# Shaping a helical minibinder against a hemerythrin-like protein

The starting design is a 93-residue minibinder that lays two helices against a hemerythrin-like domain-containing protein from Nitrosomonadaceae. All structures here are computer models, and all binding effects are predicted from them rather than measured.

Target: MPRTGVLLPLSREHHTSLVLARAARKAAESNDMATCLMAVQRIEAHWQDVLVTHFAQEEALLQLAEDTLEPEIITRILAEHEELRMLACESCVLDPVARLRRFGDLLAAHVRYEERVLFPQLQSHPAIVFAAEKSIQSIPRGKNGEFS

Starting binder: QRRGRSSSRRERRKERILRILKRIFEYLFSLFLEVSFELDEVEDEMREKRRRGGSSAEMRLLKAIRSILKRRRKILKMLLYRVLEEIQRVRNQ

Modelled complex:
Amino acid sequence: MPRTGVLLPLSREHHTSLVLARAARKAAESNDMATCLMAVQRIEAHWQDVLVTHFAQEEALLQLAEDTLEPEIITRILAEHEELRMLACESCVLDPVARLRRFGDLLAAHVRYEERVLFPQLQSHPAIVFAAEKSIQSIPRGKNGEFS
Amino acid sequence: QRRGRSSSRRERRKERILRILKRIFEYLFSLFLEVSFELDEVEDEMREKRRRGGSSAEMRLLKAIRSILKRRRKILKMLLYRVLEEIQRVRNQ
């Protein structure tokens, strides 16, 4: 589903997340612990490289649009973000197979919910519609602290 | 088609004003994101201290910082909406 403005980079990252979710579920269905452990490392890397910033950006948009969004939507997104953080964290206590299965299922359902329910409502919000795509991107170097 | 001089000059002024307002909006939007990221970091630290059993003094400091950042975010949100309203008003002139 094509998006514009500040939602476009987020929607592009959703595609990457769906690919990861499928890989996680496939790894969980293998009979190979080495495959599962590699997939876990991939999840942890993707969390650091993409999802930390992605979730923070979405949560900022939720706050900006809080008065116009249904509270049930906000509650669900925040709860799913928290569970995905826990699953992606190195301190997660689930065994690798259970972790991969839950992460893959939850991430896919979460992205689907955002694209079908949340983003259409955000895309009609005046402040969000007005903001240009560049306004949400961490350009030129992203989040890691050095100013250019 | 050439318009009257006062009409063309009025349209150029309108375009200039809208450009300034858009820059202000984008600046405020970036500040809103920054404070939102700072809040996320503070809340992560609070969760970690709660998990590890950090000191009550440290937790009180984190709560105070969170309160300040939440107030700043609220002000920035208000300013974003005020600038957006002004943009809409100028567009409708």

The binder's first helix sets Phe25, Phe29, Phe32, Leu33 and Phe37 on a largely nonpolar surface that includes the target's Ala56, Ala60, Leu64, Phe130 and Ile136. Its second helix adds hydrogen bonds from Lys77 and Tyr81. Each round swaps binder residues in the reference, the best design so far.

## Glutamate for Lys77, asparagine for Tyr81

Lys77 hydrogen-bonds to the target's Gln63 backbone and pairs with Glu66; Tyr81 bonds to the target's Leu64 backbone and His125. With glutamate and asparagine in their places, the mutant should bind far less avidly than the reference. No reliable pose emerges. Charge reversal beside Glu66 and the shorter reach of asparagine may both contribute.

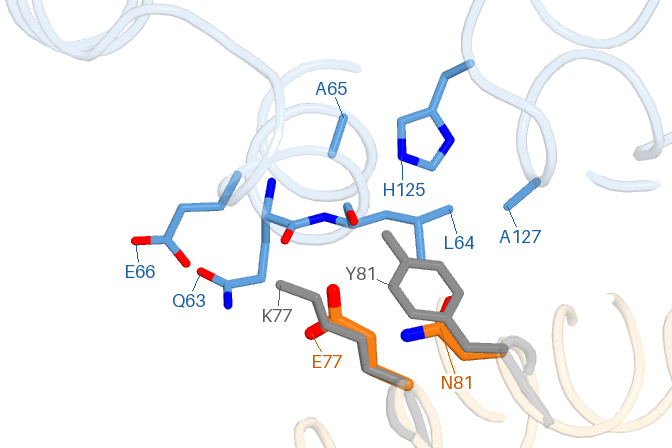
Glu77 and Asn81 overlaid on the earlier pose near target Gln63, Glu66 and His125, with old side chains gray, new ones orange and target residues blue. Only one of the repeated predictions is pictured each time, with dashes for its possible hydrogen bonds; the text follows the consensus of the predictions, so the two can differ.

## Leucine for Lys77, histidine for Leu84

Leucine takes the place of Lys77, and histidine that of Leu84, which rests on the target's Pro126, Ala127 and Phe130. Predicted binding shifts sharply for the worse, and the binder's position becomes uncertain. Leucine cannot supply lysine's hydrogen bond, and histidine may be too polar for its patch.

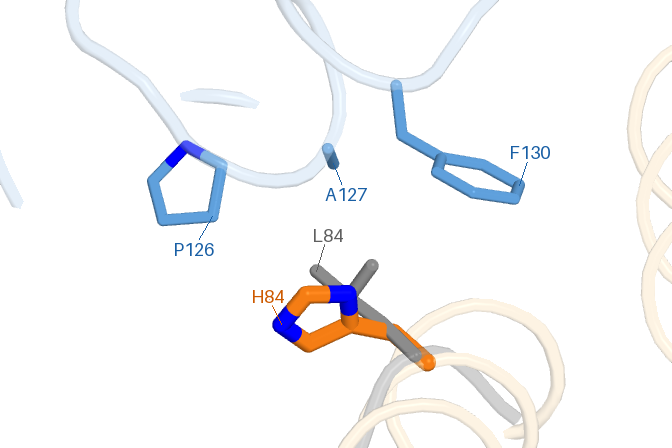
His84 overlaid on the earlier pose beside target Pro126, Ala127 and Phe130.

## Aspartate for Leu33

Leu33 lies against the target's Ile136. With aspartate in its place, the variant is expected to associate much less readily, and no dependable complex is found. Burying a carboxylate against a nonpolar side chain is probably costly.

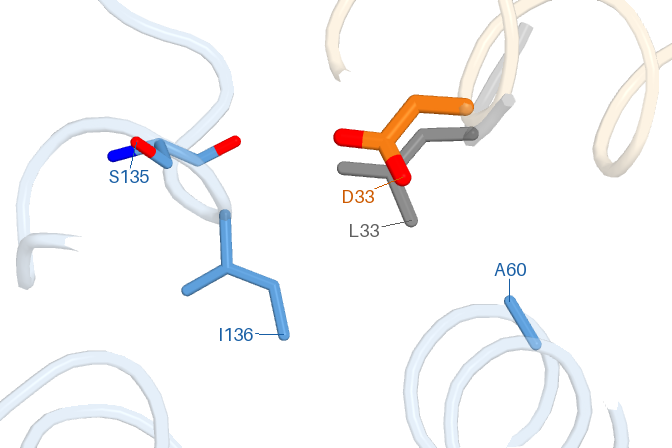
Asp33 overlaid on the earlier pose near target Ala60 and Ile136.

## Serine for Leu33

Serine in place of Leu33 puts a small, neutral group by the target's Ile136. This mutant should bind far more weakly than the reference and also lacks a convincing pose. Charge alone therefore seems not to explain the aspartate result: the site appears to need nonpolar bulk.

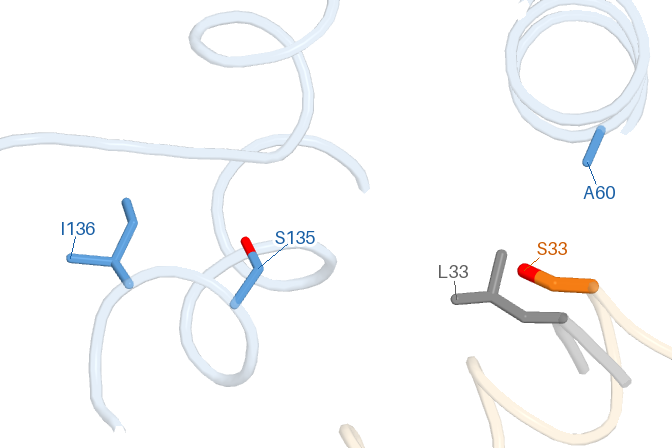
Ser33 with target Ala60, Ser135 and Ile136.

## Tyrosine for Glu26, tryptophan for Glu34

Tyrosine replaces Glu26, which grazes the target's Ala132, Lys134 and Ser135, and tryptophan replaces Glu34, which brushes its Phe147. Predicted binding stays about where it was, and neither swap is kept. Tyr26 meets the target's Phe130, Ala131 and Lys134, while Trp34 finds no lasting partner. Lost packing by the binder's Phe29 and Leu33 may offset the gains.

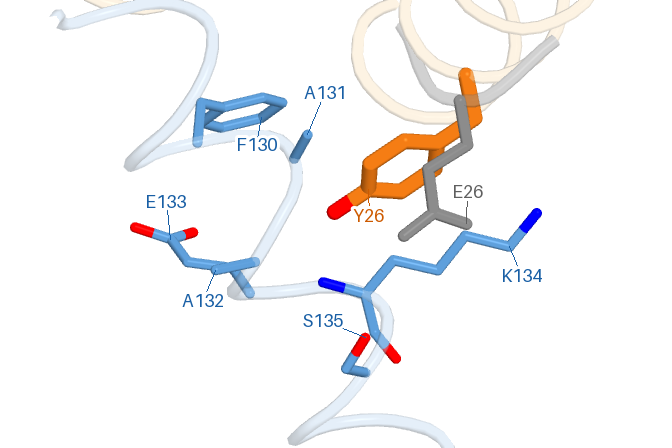
Tyr26 beside target Phe130, Ala131 and Lys134.

## Tryptophan for Arg73, glycine for Lys77

Arg73 and Lys77 both touch the target's Gln63. With tryptophan and glycine in their respective places, the variant is predicted to associate far less readily and has no trustworthy pose. Glycine removes the lysine's contacts and tends to loosen helices, though the bulky tryptophan may share responsibility.

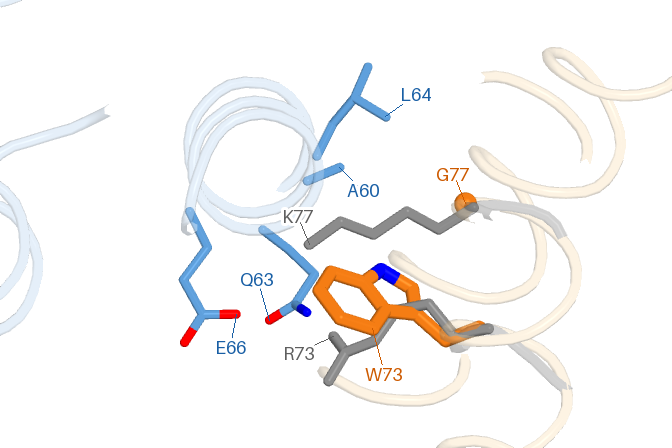
Trp73 and Gly77 overlaid on the earlier pose near target Gln63, Leu64 and Glu66.

## Leucine for Phe29, asparagine for Lys77

Leucine replaces Phe29, which nestles among the target's Val6, Leu64, Ala131 and Ser135, and asparagine replaces Lys77. The mutant should bind much less avidly, and its placement is unresolved. Leucine may underfill the hollow, and asparagine may fall short of the target's backbone.

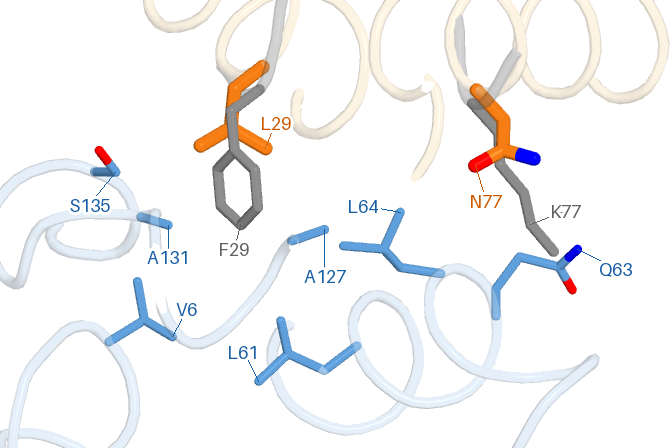
Leu29 and Asn77 overlaid on the earlier pose near target Val6, Gln63, Leu64 and Ala131.

## Leucine for Ser36, methionine for Phe37

Leucine stands in place of Ser36, which touches the target's Ala60, and methionine in place of Phe37, which covers its Ala56 and Gln57. Modelled binding takes a large unfavorable turn. Leu36 still meets Ala60 and Met37 keeps Ala56, but the binder shifts, pulling its Phe25 off the target's Ala127 and Phe130. Extra bulk at position 36 may lever the helix aside.

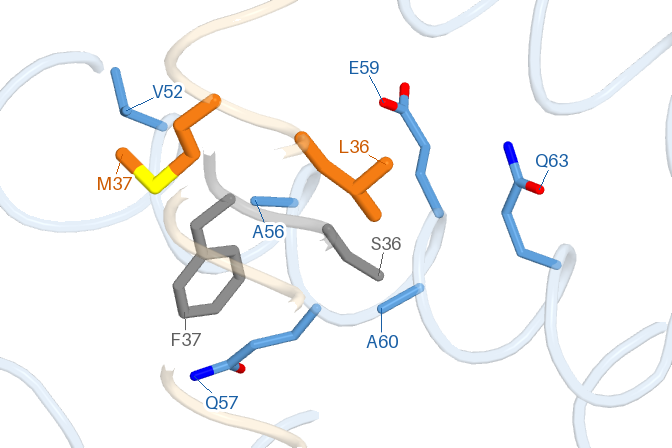
Leu36 and Met37 facing target Ala56, Gln57 and Ala60.

## Tyrosine for Arg73

Arg73 leans on the target's Gln63. With tyrosine in its place, computed association is far poorer, and no credible pose remains. One modest contact hardly explains this; arginine's positive charge may suit a region bearing the target's Glu59 and Glu66.

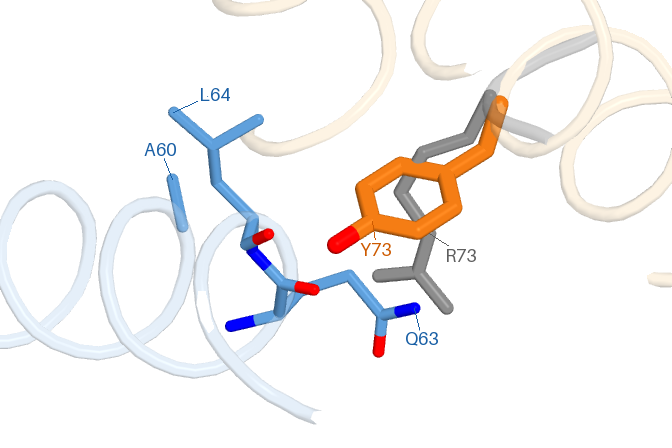
Tyr73 overlaid on the earlier pose near target Ala60, Gln63 and Leu64.

## Tryptophan for Leu84

Tryptophan in place of Leu84 enlarges the side chain on the target's Pro126, Ala127 and Phe130. The mutant should bind less avidly than the reference. Trp84 keeps Pro126 and Phe130 but loses Ala127, suggesting that compact leucine fits this patch better than a broad ring.

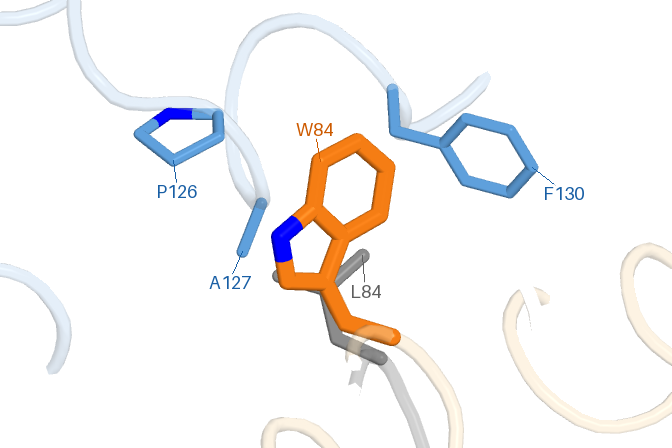
Trp84 against target Pro126, Ala127 and Phe130.

## Alanine for Ile75

Ile75 has no persistent contact with the target. Alanine in its place leaves predicted binding essentially unchanged and is not retained. It makes no contact either, consistent with a position outside the interface.

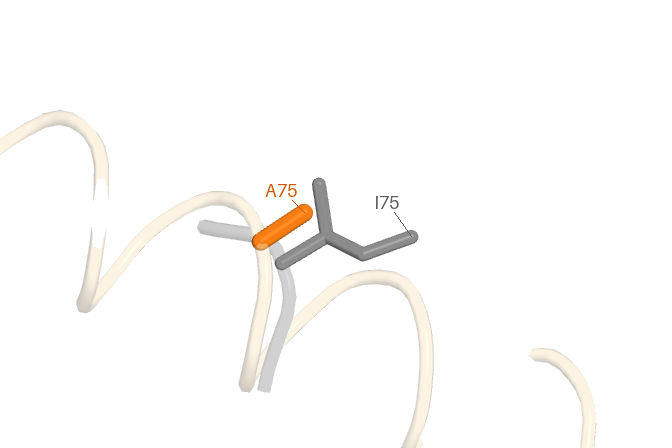
Ala75, with no target residue near enough to draw.

## Leucine for Ser36, methionine for Lys77

Leucine again replaces Ser36, by the target's Ala60, and methionine replaces Lys77, by its Gln63, Leu64 and Glu66. The variant is expected to associate far less readily, with no well-defined pose. Methionine approaches lysine's length but lacks its charged tip; crowding by Leu36 could also be responsible.

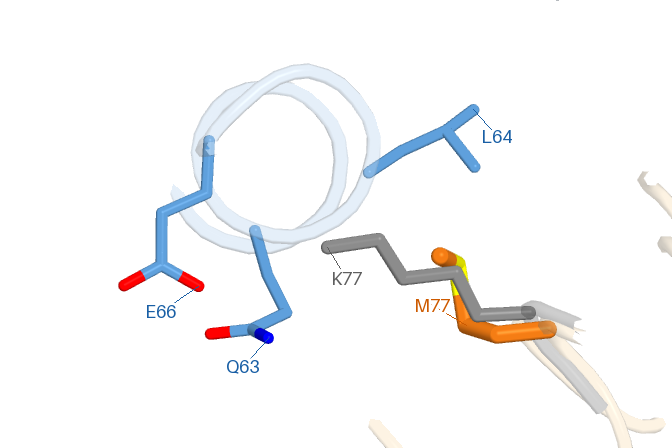
Met77 overlaid on the earlier pose near target Gln63, Leu64 and Glu66.

## Alanine for Phe29 and Leu33

Alanines in place of Phe29 and Leu33 trim the side chains facing the target's Val6, Leu64 and Ile136. The mutant should bind far less tightly, and no firm pose is obtained. Together the swaps probably hollow out the nonpolar center of the interface.

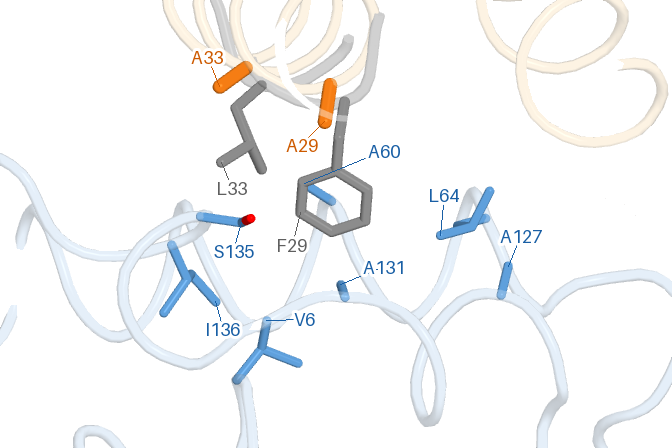
Ala29 and Ala33 overlaid on the earlier pose near target Val6, Leu64 and Ile136.

## Methionine for Phe37

Methionine in place of Phe37, over the target's Ala56 and Gln57, now comes alone. It shifts predicted binding favorably, and this design becomes the reference. Met37 keeps both contacts and reaches the target's Arg141, while the binder's Glu34, Asp40 and Glu41 engage the loop bearing Ile139 and Arg141. A flexible chain may let that loop settle closer. The result also implicates Leu36 in the earlier pairing with Met37.

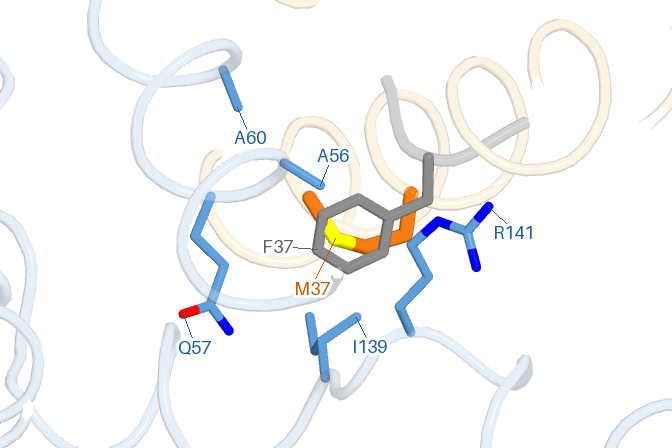
Met37 among target Ala56, Gln57 and Arg141.

## Glutamine for Glu41, isoleucine for Lys77

Glutamine replaces Glu41, which now touches the target's Arg141, Gly142 and Phe147, and isoleucine replaces Lys77, still bonded to the target's Gln63 backbone. Predicted association falls far below that of the reference, without a reliable pose. Losing either the negative charge near Arg141 or lysine's hydrogen bond could account for it.

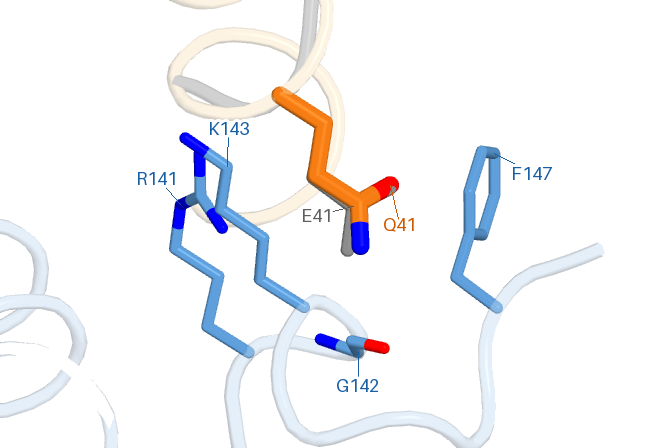
Gln41 overlaid on the earlier pose near target Arg141, Gly142 and Phe147.

## Glutamine for Glu11, methionine for Leu33

Glutamine replaces Glu11, which has no regular target partner, and methionine replaces Leu33, now against the target's Ser135, Ile136 and Ile139. The mutant should bind more avidly, and both swaps pass into the new reference. Met33 keeps the isoleucines and extends to the target's Gln57 and Ala60, while Gln11 stays clear. Methionine's reach is the likelier cause, although neither swap is tested alone.

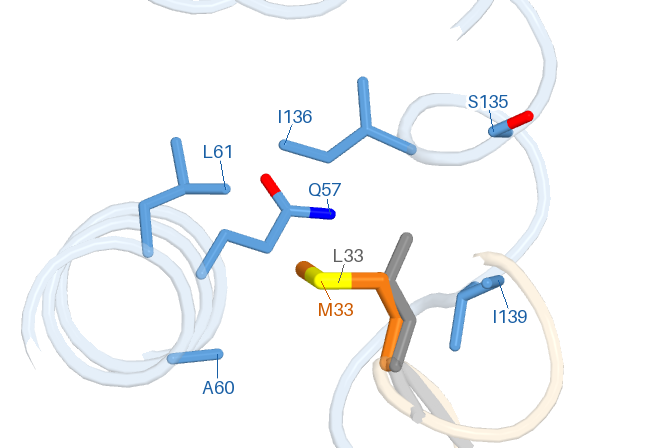
Met33 between target Gln57, Ala60, Ile136 and Ile139.

## Tyrosine for Met33, methionine for Arg73

Tyrosine goes in place of Met33, which bridges the target's Ala60 and Ile136, and methionine in place of Arg73, beside its Gln63. Predicted binding worsens greatly, so the reference stands. Tyr33 trades the target's Ile136 and Ile139 for Leu61, Met73 touches Ala60 and Gln63, and the binder moves, drawing Met37 off Ala56 and Gln57. An ill-fitting ring, the lost charge or both may be at work.

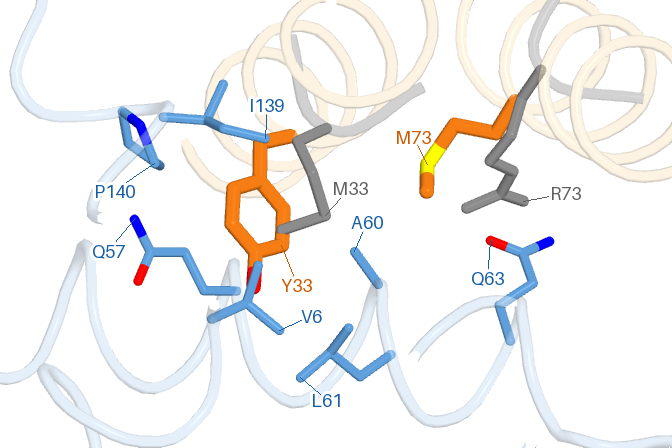
Tyr33 and Met73 near target Gln57, Ala60, Leu61 and Gln63.

## What the target asks of a binder

The best design carries Gln11, Met33 and Met37. It is predicted to bind far better than the starting design, with a confidently modelled interface.

Final binder: QRRGRSSSRRQRRKERILRILKRIFEYLFSLFMEVSMELDEVEDEMREKRRRGGSSAEMRLLKAIRSILKRRRKILKMLLYRVLEEIQRVRNQ

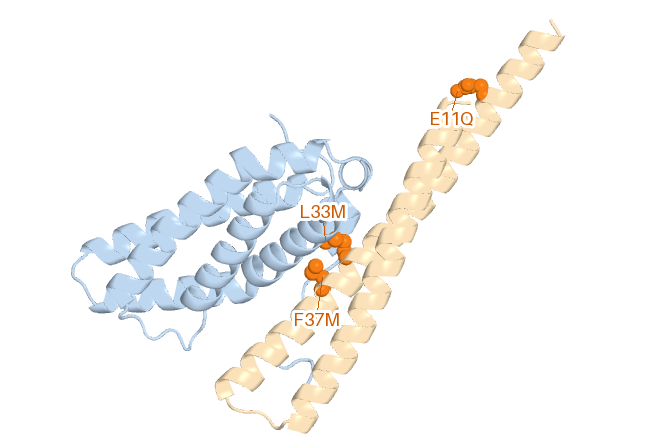
The final complex, with the target pale blue, the binder pale orange and the changed side chains as orange spheres.

The predictions favor a nonpolar stripe on the binder's first helix: phenylalanines at 25, 29 and 32, flexible methionines at 33 and 37, and a small residue at 36, facing the target's Ala60. Beyond it, the binder's Asp40 and Asp44 form salt bridges with the target's Arg141, and Glu41 lies against the same loop.

On the second helix, they favor keeping Arg73 beside the target's Gln63, Leu84 on its Pro126 and Phe130, and the backbone hydrogen bonds of Lys77 and Tyr81. Every variant lacking Lys77 fares far worse, though each carries another swap. The changes to avoid are small polar residues at 33, aromatic rings at 73 and 84, and probably added bulk at 36.